# Design review: a nanobody against Porphyromonas structural protein P5

Target, structural protein P5 (possibly a single domain): MKKSLPRGLRNNNPLNIRRTSDKWRGLAPTQSDPTFCQFIAPEWGVRAAIVILRNYQRRYHLHTLTEILHRYAPTNENHTERYIERVSTRAKIQRDVPLDLANRDLVYRLIEAMWQVECGVPGDPTAINKGLDLAGL

Starting nanobody, numbered sequentially: QVKLEESGGGLVQAGGSLRLSCAASGSISDDYVMGWFRQAPGKEREFVADIRLDDGYPYYADSVKGRFTIYRDNYKNTVYLQMNSLKPEDTAVYYCNAMNPDSGVDYWGQGTQVTVSS

Here is the predicted structure of the unmutated complex.
């Protein structure tokens, strides 16, 4: 199969974390995608996404799914609104209620739903659970 | 890489005022948030206040609301903490912090001592 995987799966970065000048734990030694990080395994990409969500809560003071996803996926209002709707429905998370990012079950459902939106396929339970473990949940 | 230099700490009587400054240099951008944390002896480091560099939106811990004001210099990468109505409970080492929430990396100053005597 030459090219059939979504970009996030090819990069072991199912939440499509963008490259910055700082280095995440678990980055692959070679970074060939000009926009998105490449990790050695998907659980490191999951961990990075969880850290970002925590930082949004602690340092941008964003607490609801709506607030967080406007920052995470800011492309345009219609695209972001659809992203919020898809995640809220799939994860069974009310969009305007403060999220408890210390709740492992909630974070699992949130990450899995975001994975589906980003990659177009269901999130891998093994990779997600390993990523939750790496993030200390 | 970001470097942070704090200044303005010192000894002050209860009810007094101090202004802390933190100058940032290096790879800092509007995506960063800058702010202050403090650590009293025997206690964990706690959040005091921060400000988003893109729009200047400030946020405060409940224990300092109404007494402390955080603001930025529009022309320099410098953040200030104006501390009024100081209490002995505010005694701590104050650390400047800068972070881009999208990168997961914090930058810290070396800290400045604030001592509030009764």
């Amino acid at each position: 199969m030459k090219k059939s995987l979504p970009r996030g799966l090819r990069n072991n970065n199912p939440l499509n974390i963008r490259r910055t000048s700082d280095k995440w734990r678990g980055l692959a030694p070679t970074q060939s995608d000009p926009t998105f990080c490449q990790f050695i395994a998907p659980e490191w990409g999951v961990r990075a996404a969880i850290v970002i969500l925590r930082n949004y809560q602690r340092r941008y003071h964003l607490h609801t799914l709506t607030e967080i996803l406007h920052r995470y996926a800011p492309t345009n209002e219609n695209h972001t609104e659809r992203y919020i709707e898809r995640v809220s429905t799939r994860a069974k998370i009310q969009r305007d209620v403060p999220l408890d990012l210390a709740n492992r079950d909630l974070v699992y459902r949130l990450i899995e739903a975001m994975w589906q939106v980003e990659c177009g396929v269901p999130g891998d339970p093994t990779a997600i659970n390993k990523g939750l473990d790496l993030a200390g949940l | 890489q970001v470097k942070l230099e704090e200044s303005g700490g010192g000894l002050v009587q209860a009810g007094g005022s101090l202004r802390l400054s933190c100058a940032a240099s290096g790879s800092i951008s509007d995506d960063y948030v800058m702010g202050w944390f403090r650590q009293a002896p025997g206690k964990e480091r706690e959040f005091v206040a921060d400000i988003r560099l893109d729009d200047g939106y400030p946020y405060y811990a409940d224990s300092v609301k109404g007494r402390f004001t955080i603001y930025r210099d529009n022309y320099k990468n410098t953040v200030y903490l104006q501390m009024n109505s100081l209490k002995p409970e505010d005694t701590a080492v104050y650390y400047c912090n800068a972070m881009n929430p999208d990168s997961g990396v914090d930058y810290w100053g070396q800290g400045t001592q604030v001592t509030v005597s009764s």

All structures and binding effects here were computed rather than measured, and may be mistaken.

## CDR3 and CDR2 at target D22 and N55 to H61

The first variant made S103D+D106Y in CDR3 of the starting nanobody, the initial baseline. S103 had rested against target loop residues T20 and D22, hydrogen bonding to the latter, while D106 only grazed target R59. With these substitutions, the binder was predicted to grip the target far more loosely than the baseline did. No reliable pose emerged. An aspartate beside target D22 may have been repelled, although the bulky tyrosine could also have contributed.

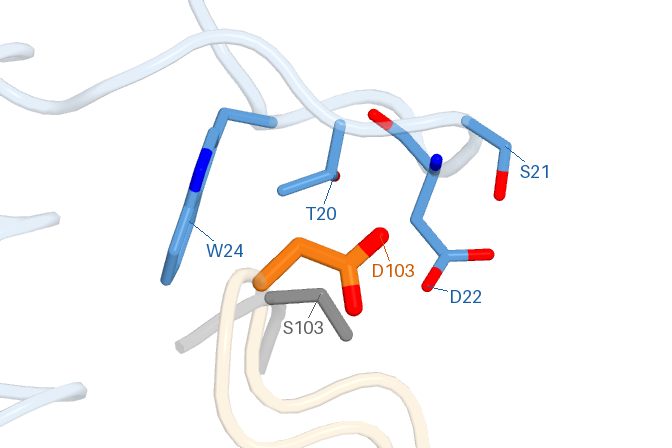
S103D overlaid on the baseline pose near target T20, D22 and W24, with the old side chain gray, the new one orange and target residues blue. Here and below, any dashes link polar atoms that lie close in one sampled model; the discussion ignores those that don't recur across predictions.

R52Y+Y59T changed CDR2, where R52 had lain against target Y60 and Y59 against target H61. Once both were in the sequence, predicted affinity was much lower. The complex could not be placed with confidence. Threonine was perhaps too short to replace an aromatic ring against histidine, but its effect was not separated from that of R52Y.

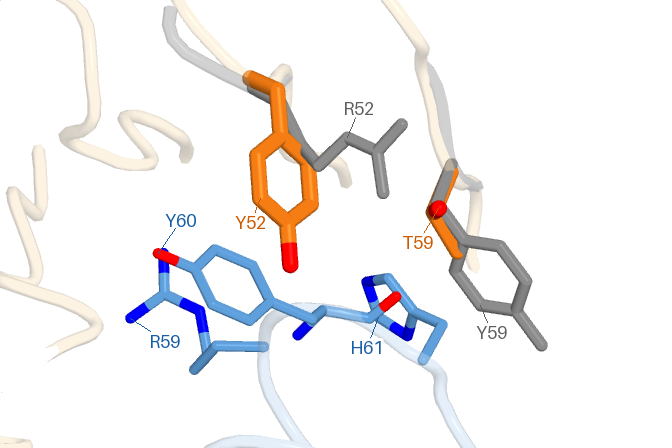
R52Y+Y59T overlaid on the baseline pose beside target R59, Y60 and H61.

R52Q+P101S altered the same arginine along with CDR3's P101, which had nestled against target N55, Y56 and Y60 and hydrogen bonded to N55 through its backbone. This variant was expected to leave the binder far less able to bind. Its binding geometry was uncertain. Serine plausibly gave up both the nonpolar surface and the rigidity that proline brought to the target helix.

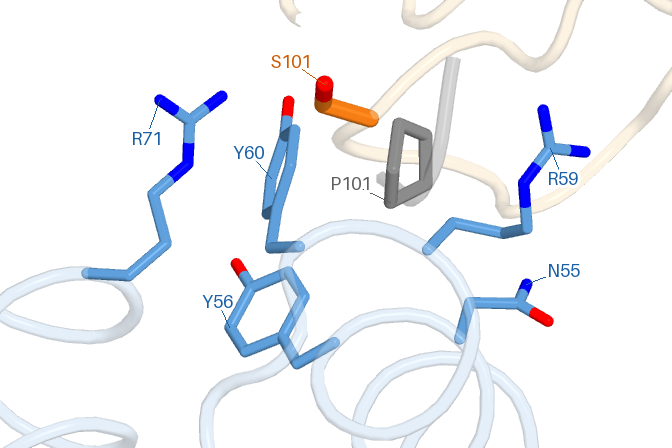
P101S overlaid on the baseline pose among target N55, Y56 and Y60.

In N100V+G104T, binder N100 had made no lasting target contact, and G104 had just brushed target W24, V51 and N55. The modelled grip was far looser than the baseline's, and no dependable pose was found. Two beta-branched residues may have distorted or crowded CDR3, whose shape can matter even where contacts are sparse.

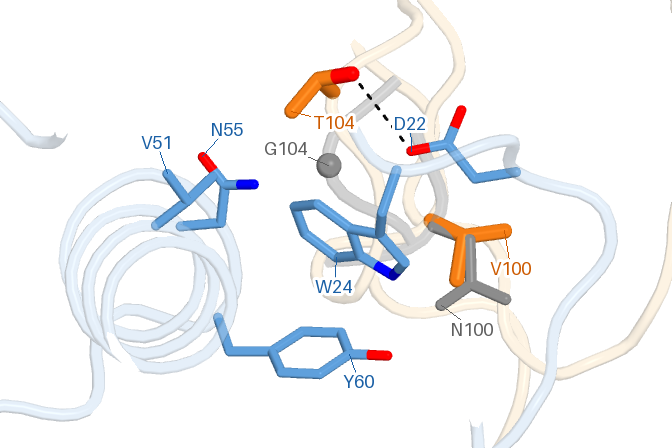
N100V+G104T with target D22, W24, V51 and N55.

N100T+P101G again replaced the noncontacting N100, together with the proline seated on target N55, Y56 and Y60. With this pair in place, computed affinity fell sharply. No trustworthy contacts could be assigned. As with serine, losing the proline ring may have cost packing and loop order, though neither variant changed P101 alone.

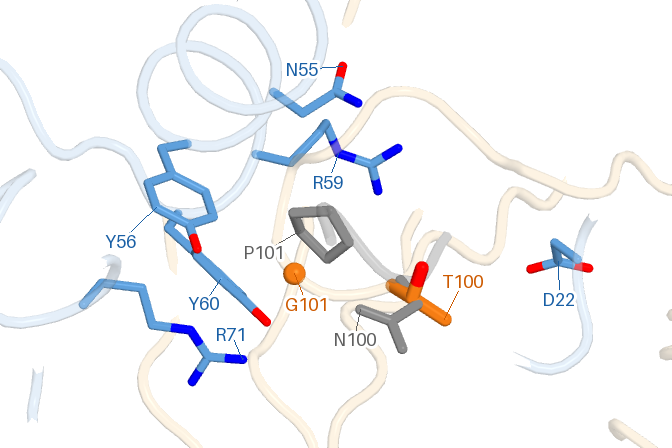
N100T+P101G overlaid on the baseline pose near target D22, N55, Y56 and Y60.

## The interface edge near target R59

S103T+D106P replaced the serine touching target T20 and D22 and the aspartate skimming target R59. The variant was predicted to be less able to bind. T103 kept the serine's packing and hydrogen bond, whereas P106 had no steady partner. So small a change in contacts explained little; proline may have constrained the base of CDR3 unfavorably.

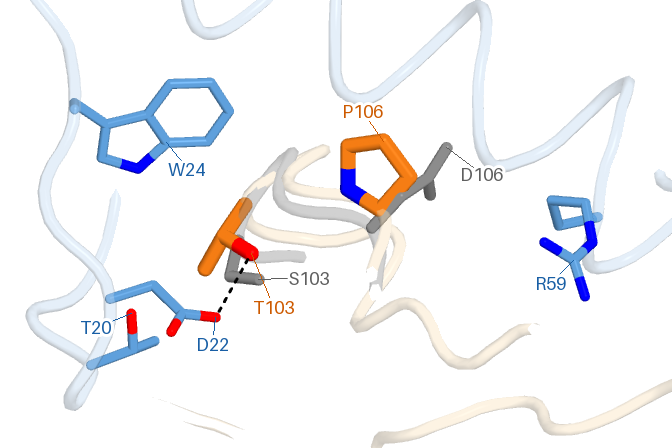
S103T+D106P with target T20, D22, W24 and R59.

Y57R+D106E combined a CDR2 position lacking stable target contact with that same aspartate near target R59. Once these were made, the binder was predicted to hold the target more tightly, and this variant became the baseline. R57 still had no steady partner, and E106 only grazed target R59. Elsewhere, binder S103 and Y107 lost hydrogen bonds to target D22, binder D102 stopped packing against target Y56, and binder R52 came near the like-charged target R71. These contacts did not explain the gain.

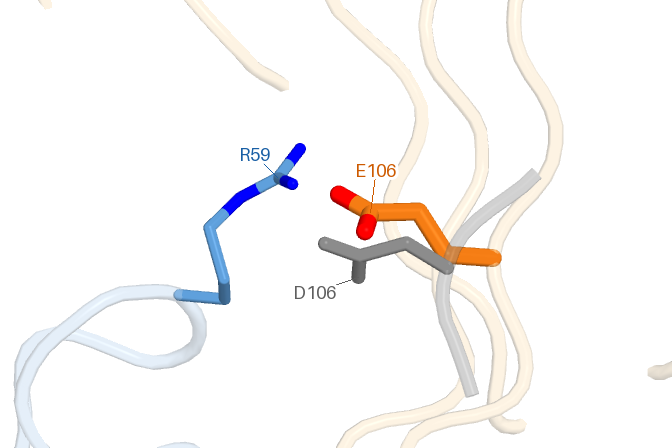
D106E beside target R59.

## Around target Y60, H61 and R71

D31Y+D50S removed two acidic side chains. In CDR1, D31 had formed a salt bridge with target R71 and a backbone hydrogen bond to target Y60. In CDR2, D50 had paired with target R59 and both hydrogen bonded to and packed against target H61. Predicted affinity was far lower with these substitutions, and no convincing pose remained. The likely cost was lost charge complementarity with an arginine-rich surface.

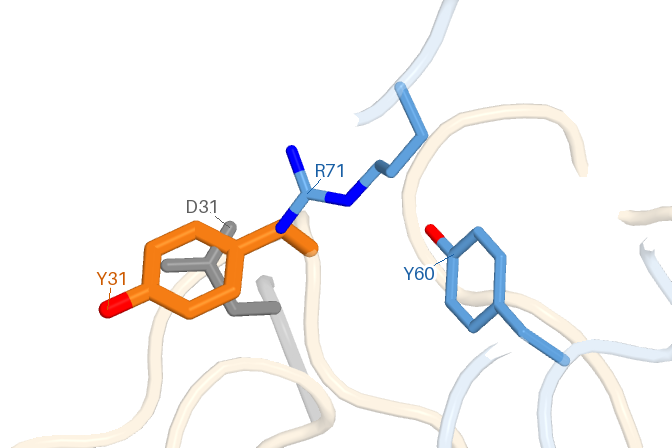
D31Y beside target Y60 and R71.

R52Y+Y59H replaced the arginine lying on target Y60 near R71 and the tyrosine against target H61. This variant was expected to be much less able to bind. Both new rings kept those packing partners, and Y52 hydrogen bonded to target R71. Binder V33 also reached target Y60, and binder S103 regained its bond to target D22. However, binder D50 lost its packing on target H61, and binder P101 its backbone bond to target N55. Relieving an apparent charge repulsion may have unsettled more valuable contacts.

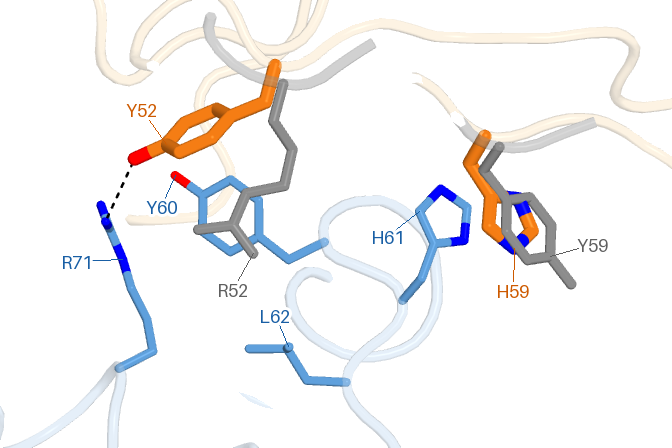
R52Y+Y59H with target Y60, H61, L62 and R71.

D50E+D102L lengthened the aspartate engaging target R59 and H61 and replaced D102, which had hydrogen bonded to target Y56 and formed a salt bridge with target R71. The resulting binder was modelled as gripping far more loosely than the baseline. Its placement was unresolved. Glutamate may have overshot a closely fitted site, or leucine may have been unsuited to polar neighbors.

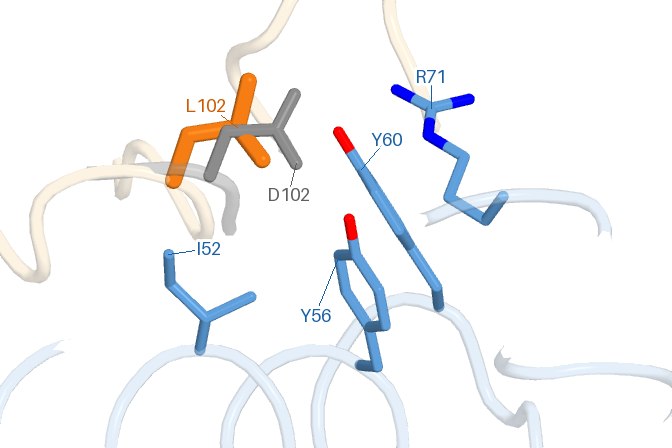
D102L among target I52, Y56, Y60 and R71.

## CDR3 along the target's T20 to R25 loop

Y59V+S103P changed the tyrosine against target H61 and the serine against target D22. With both in the sequence, computed affinity dropped steeply. No credible pose was available to inspect. Valine may have covered the histidine poorly, while proline could have bent CDR3 away from the target loop.

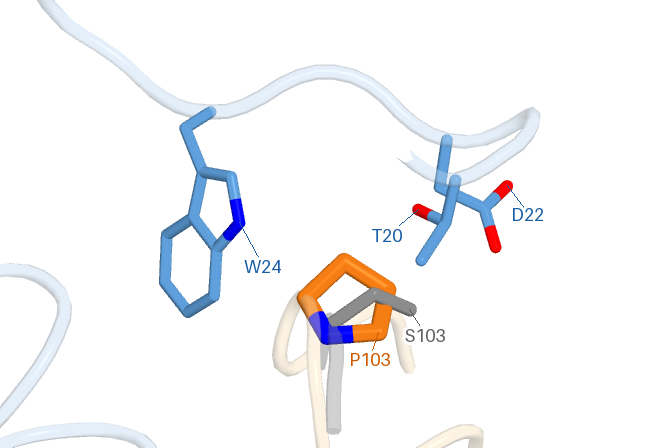
S103P near target T20, D22 and W24.

D102N+G104D moved a negative charge along CDR3. D102 had engaged target Y56 and R71, while G104 had only light contact with target N55. The variant was predicted to leave the binder better able to bind, and it became the baseline, retaining Y57R+D106E.

N102 gave up the salt bridge but kept the hydrogen bond to target Y56, packed against that ring and made a backbone hydrogen bond to target W24. D104 formed a salt bridge with target R47, rested on target W24, hydrogen bonded to the backbone of target R25 and made a backbone-to-backbone bond with target K23. Binder Y32 also gained a hydrogen bond to target D22, and binder E106 a salt bridge with target R58. Together, the substitutions probably anchored CDR3 to a stretch of loop it had scarcely used.

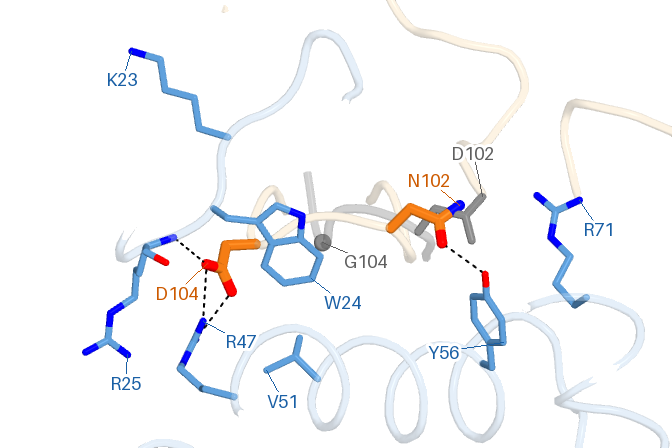
D102N+G104D with target K23, W24, R25, R47, Y56 and R71.

Y32A+S103T altered two residues lying against target D22, with CDR1's Y32 also hydrogen bonding to it. After these substitutions, the predicted grip was far looser than the new baseline's. A32 made no steady contact. T103 touched target T20 and D22 and made a backbone bond to target N55, but binder D104 lost its bond to target R25. Removing the tyrosine, shifting CDR3 or both could have been responsible.

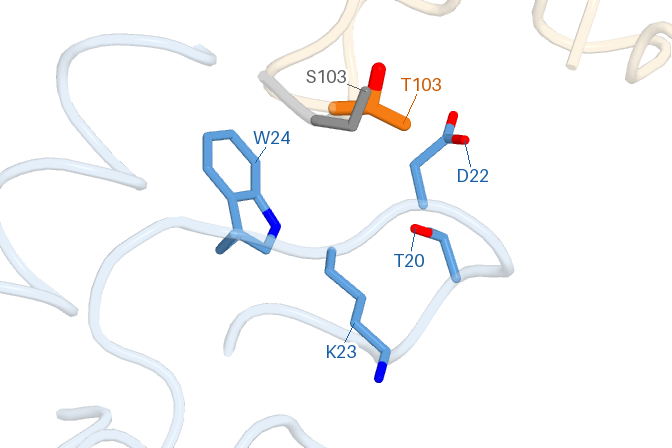
S103T beside target T20, D22, K23 and W24.

D31A+S103N replaced the aspartate engaging target Y60 and R71 and, again, the serine on target D22. Affinity was computed to be much lower once they were present. A31 kept the backbone bond to target Y60 but lost the salt bridge. N103 stayed on target D22 and made a backbone bond to target N55, while binder D104 again lost its bond to target R25. That recurrence suggested that larger residues at 103 displaced their neighbor, though the missing charge at 31 may also have mattered.

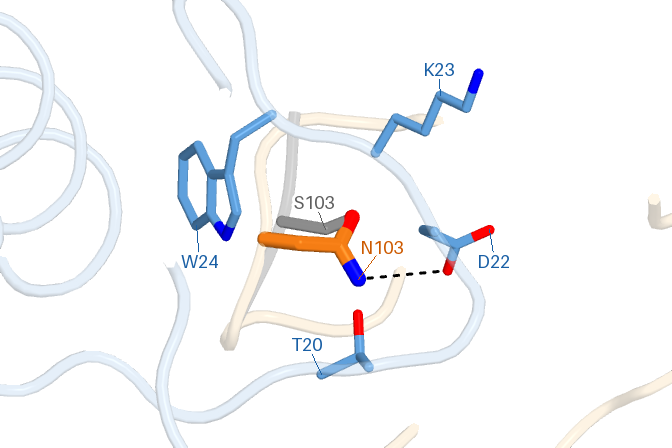
S103N beside target T20, D22, K23 and W24.

## The binder surface beneath target R59 and H61

V33I+D50S changed the CDR1 valine against target R59 and Y60 and the aspartate bonded to target R59 and H61. This variant was expected to leave the binder far less able to bind. I33 preserved the valine's contacts, but S50 scarcely reached either partner. Binder N102 also lost its packing on target Y56, and binder E106 its salt bridge with target R58. Losing the carboxylate at 50 seemed the likelier cause, although it was never tested alone.

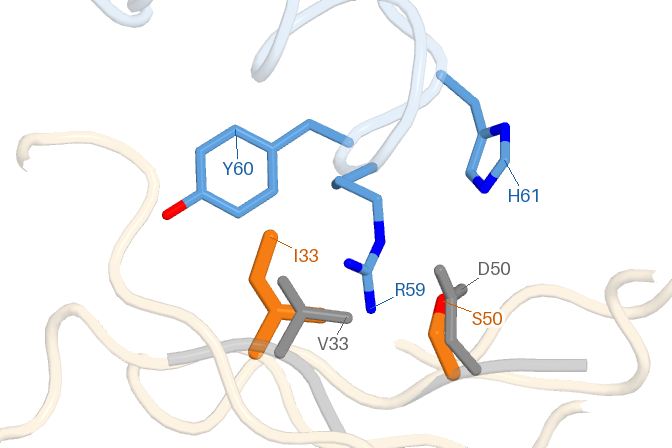
V33I+D50S with target R59, Y60 and H61.

## The whole interface

The best design carried Y57R+D102N+G104D+D106E. It had a confidently modelled interface and was predicted to bind far better than the starting nanobody.

Final sequence: QVKLEESGGGLVQAGGSLRLSCAASGSISDDYVMGWFRQAPGKEREFVADIRLDDGRPYYADSVKGRFTIYRDNYKNTVYLQMNSLKPEDTAVYYCNAMNPNSDVEYWGQGTQVTVSS

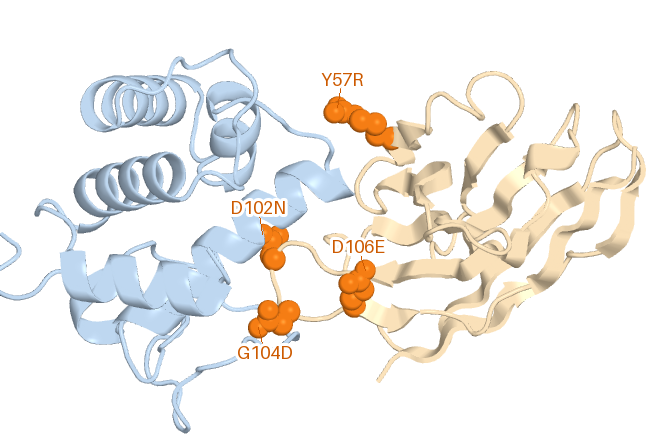
The final complex, with the target pale blue, the binder pale orange and side chains that differ from the start as orange spheres.

The predictions favored acidic binder residues placed against the target's arginines: D31 and D54 at target R71, D50 at target R59, D104 at target R47, and E106 at target R58 and R59. Placement appeared to matter more than charge alone, since neutral N102 served well alongside D104, hydrogen bonding to target W24 and Y56.

They also favored nonpolar packing from binder V33, F37, M99 and P101 along the target's N55 to Y60 helix, and aromatic binder residues F47 and Y59 against target H61. Target D22 was best met by hydrogen bonds from binder Y32 and N100, with a small serine at 103 and V105 alongside.

The predictions disfavored variants that removed the acid at binder position 31, shortened or lengthened D50, enlarged S103, put leucine at 102, or replaced Y32, R52, Y59, N100 or P101. Because every substitution came paired with another, each of these single-position preferences remained an inference.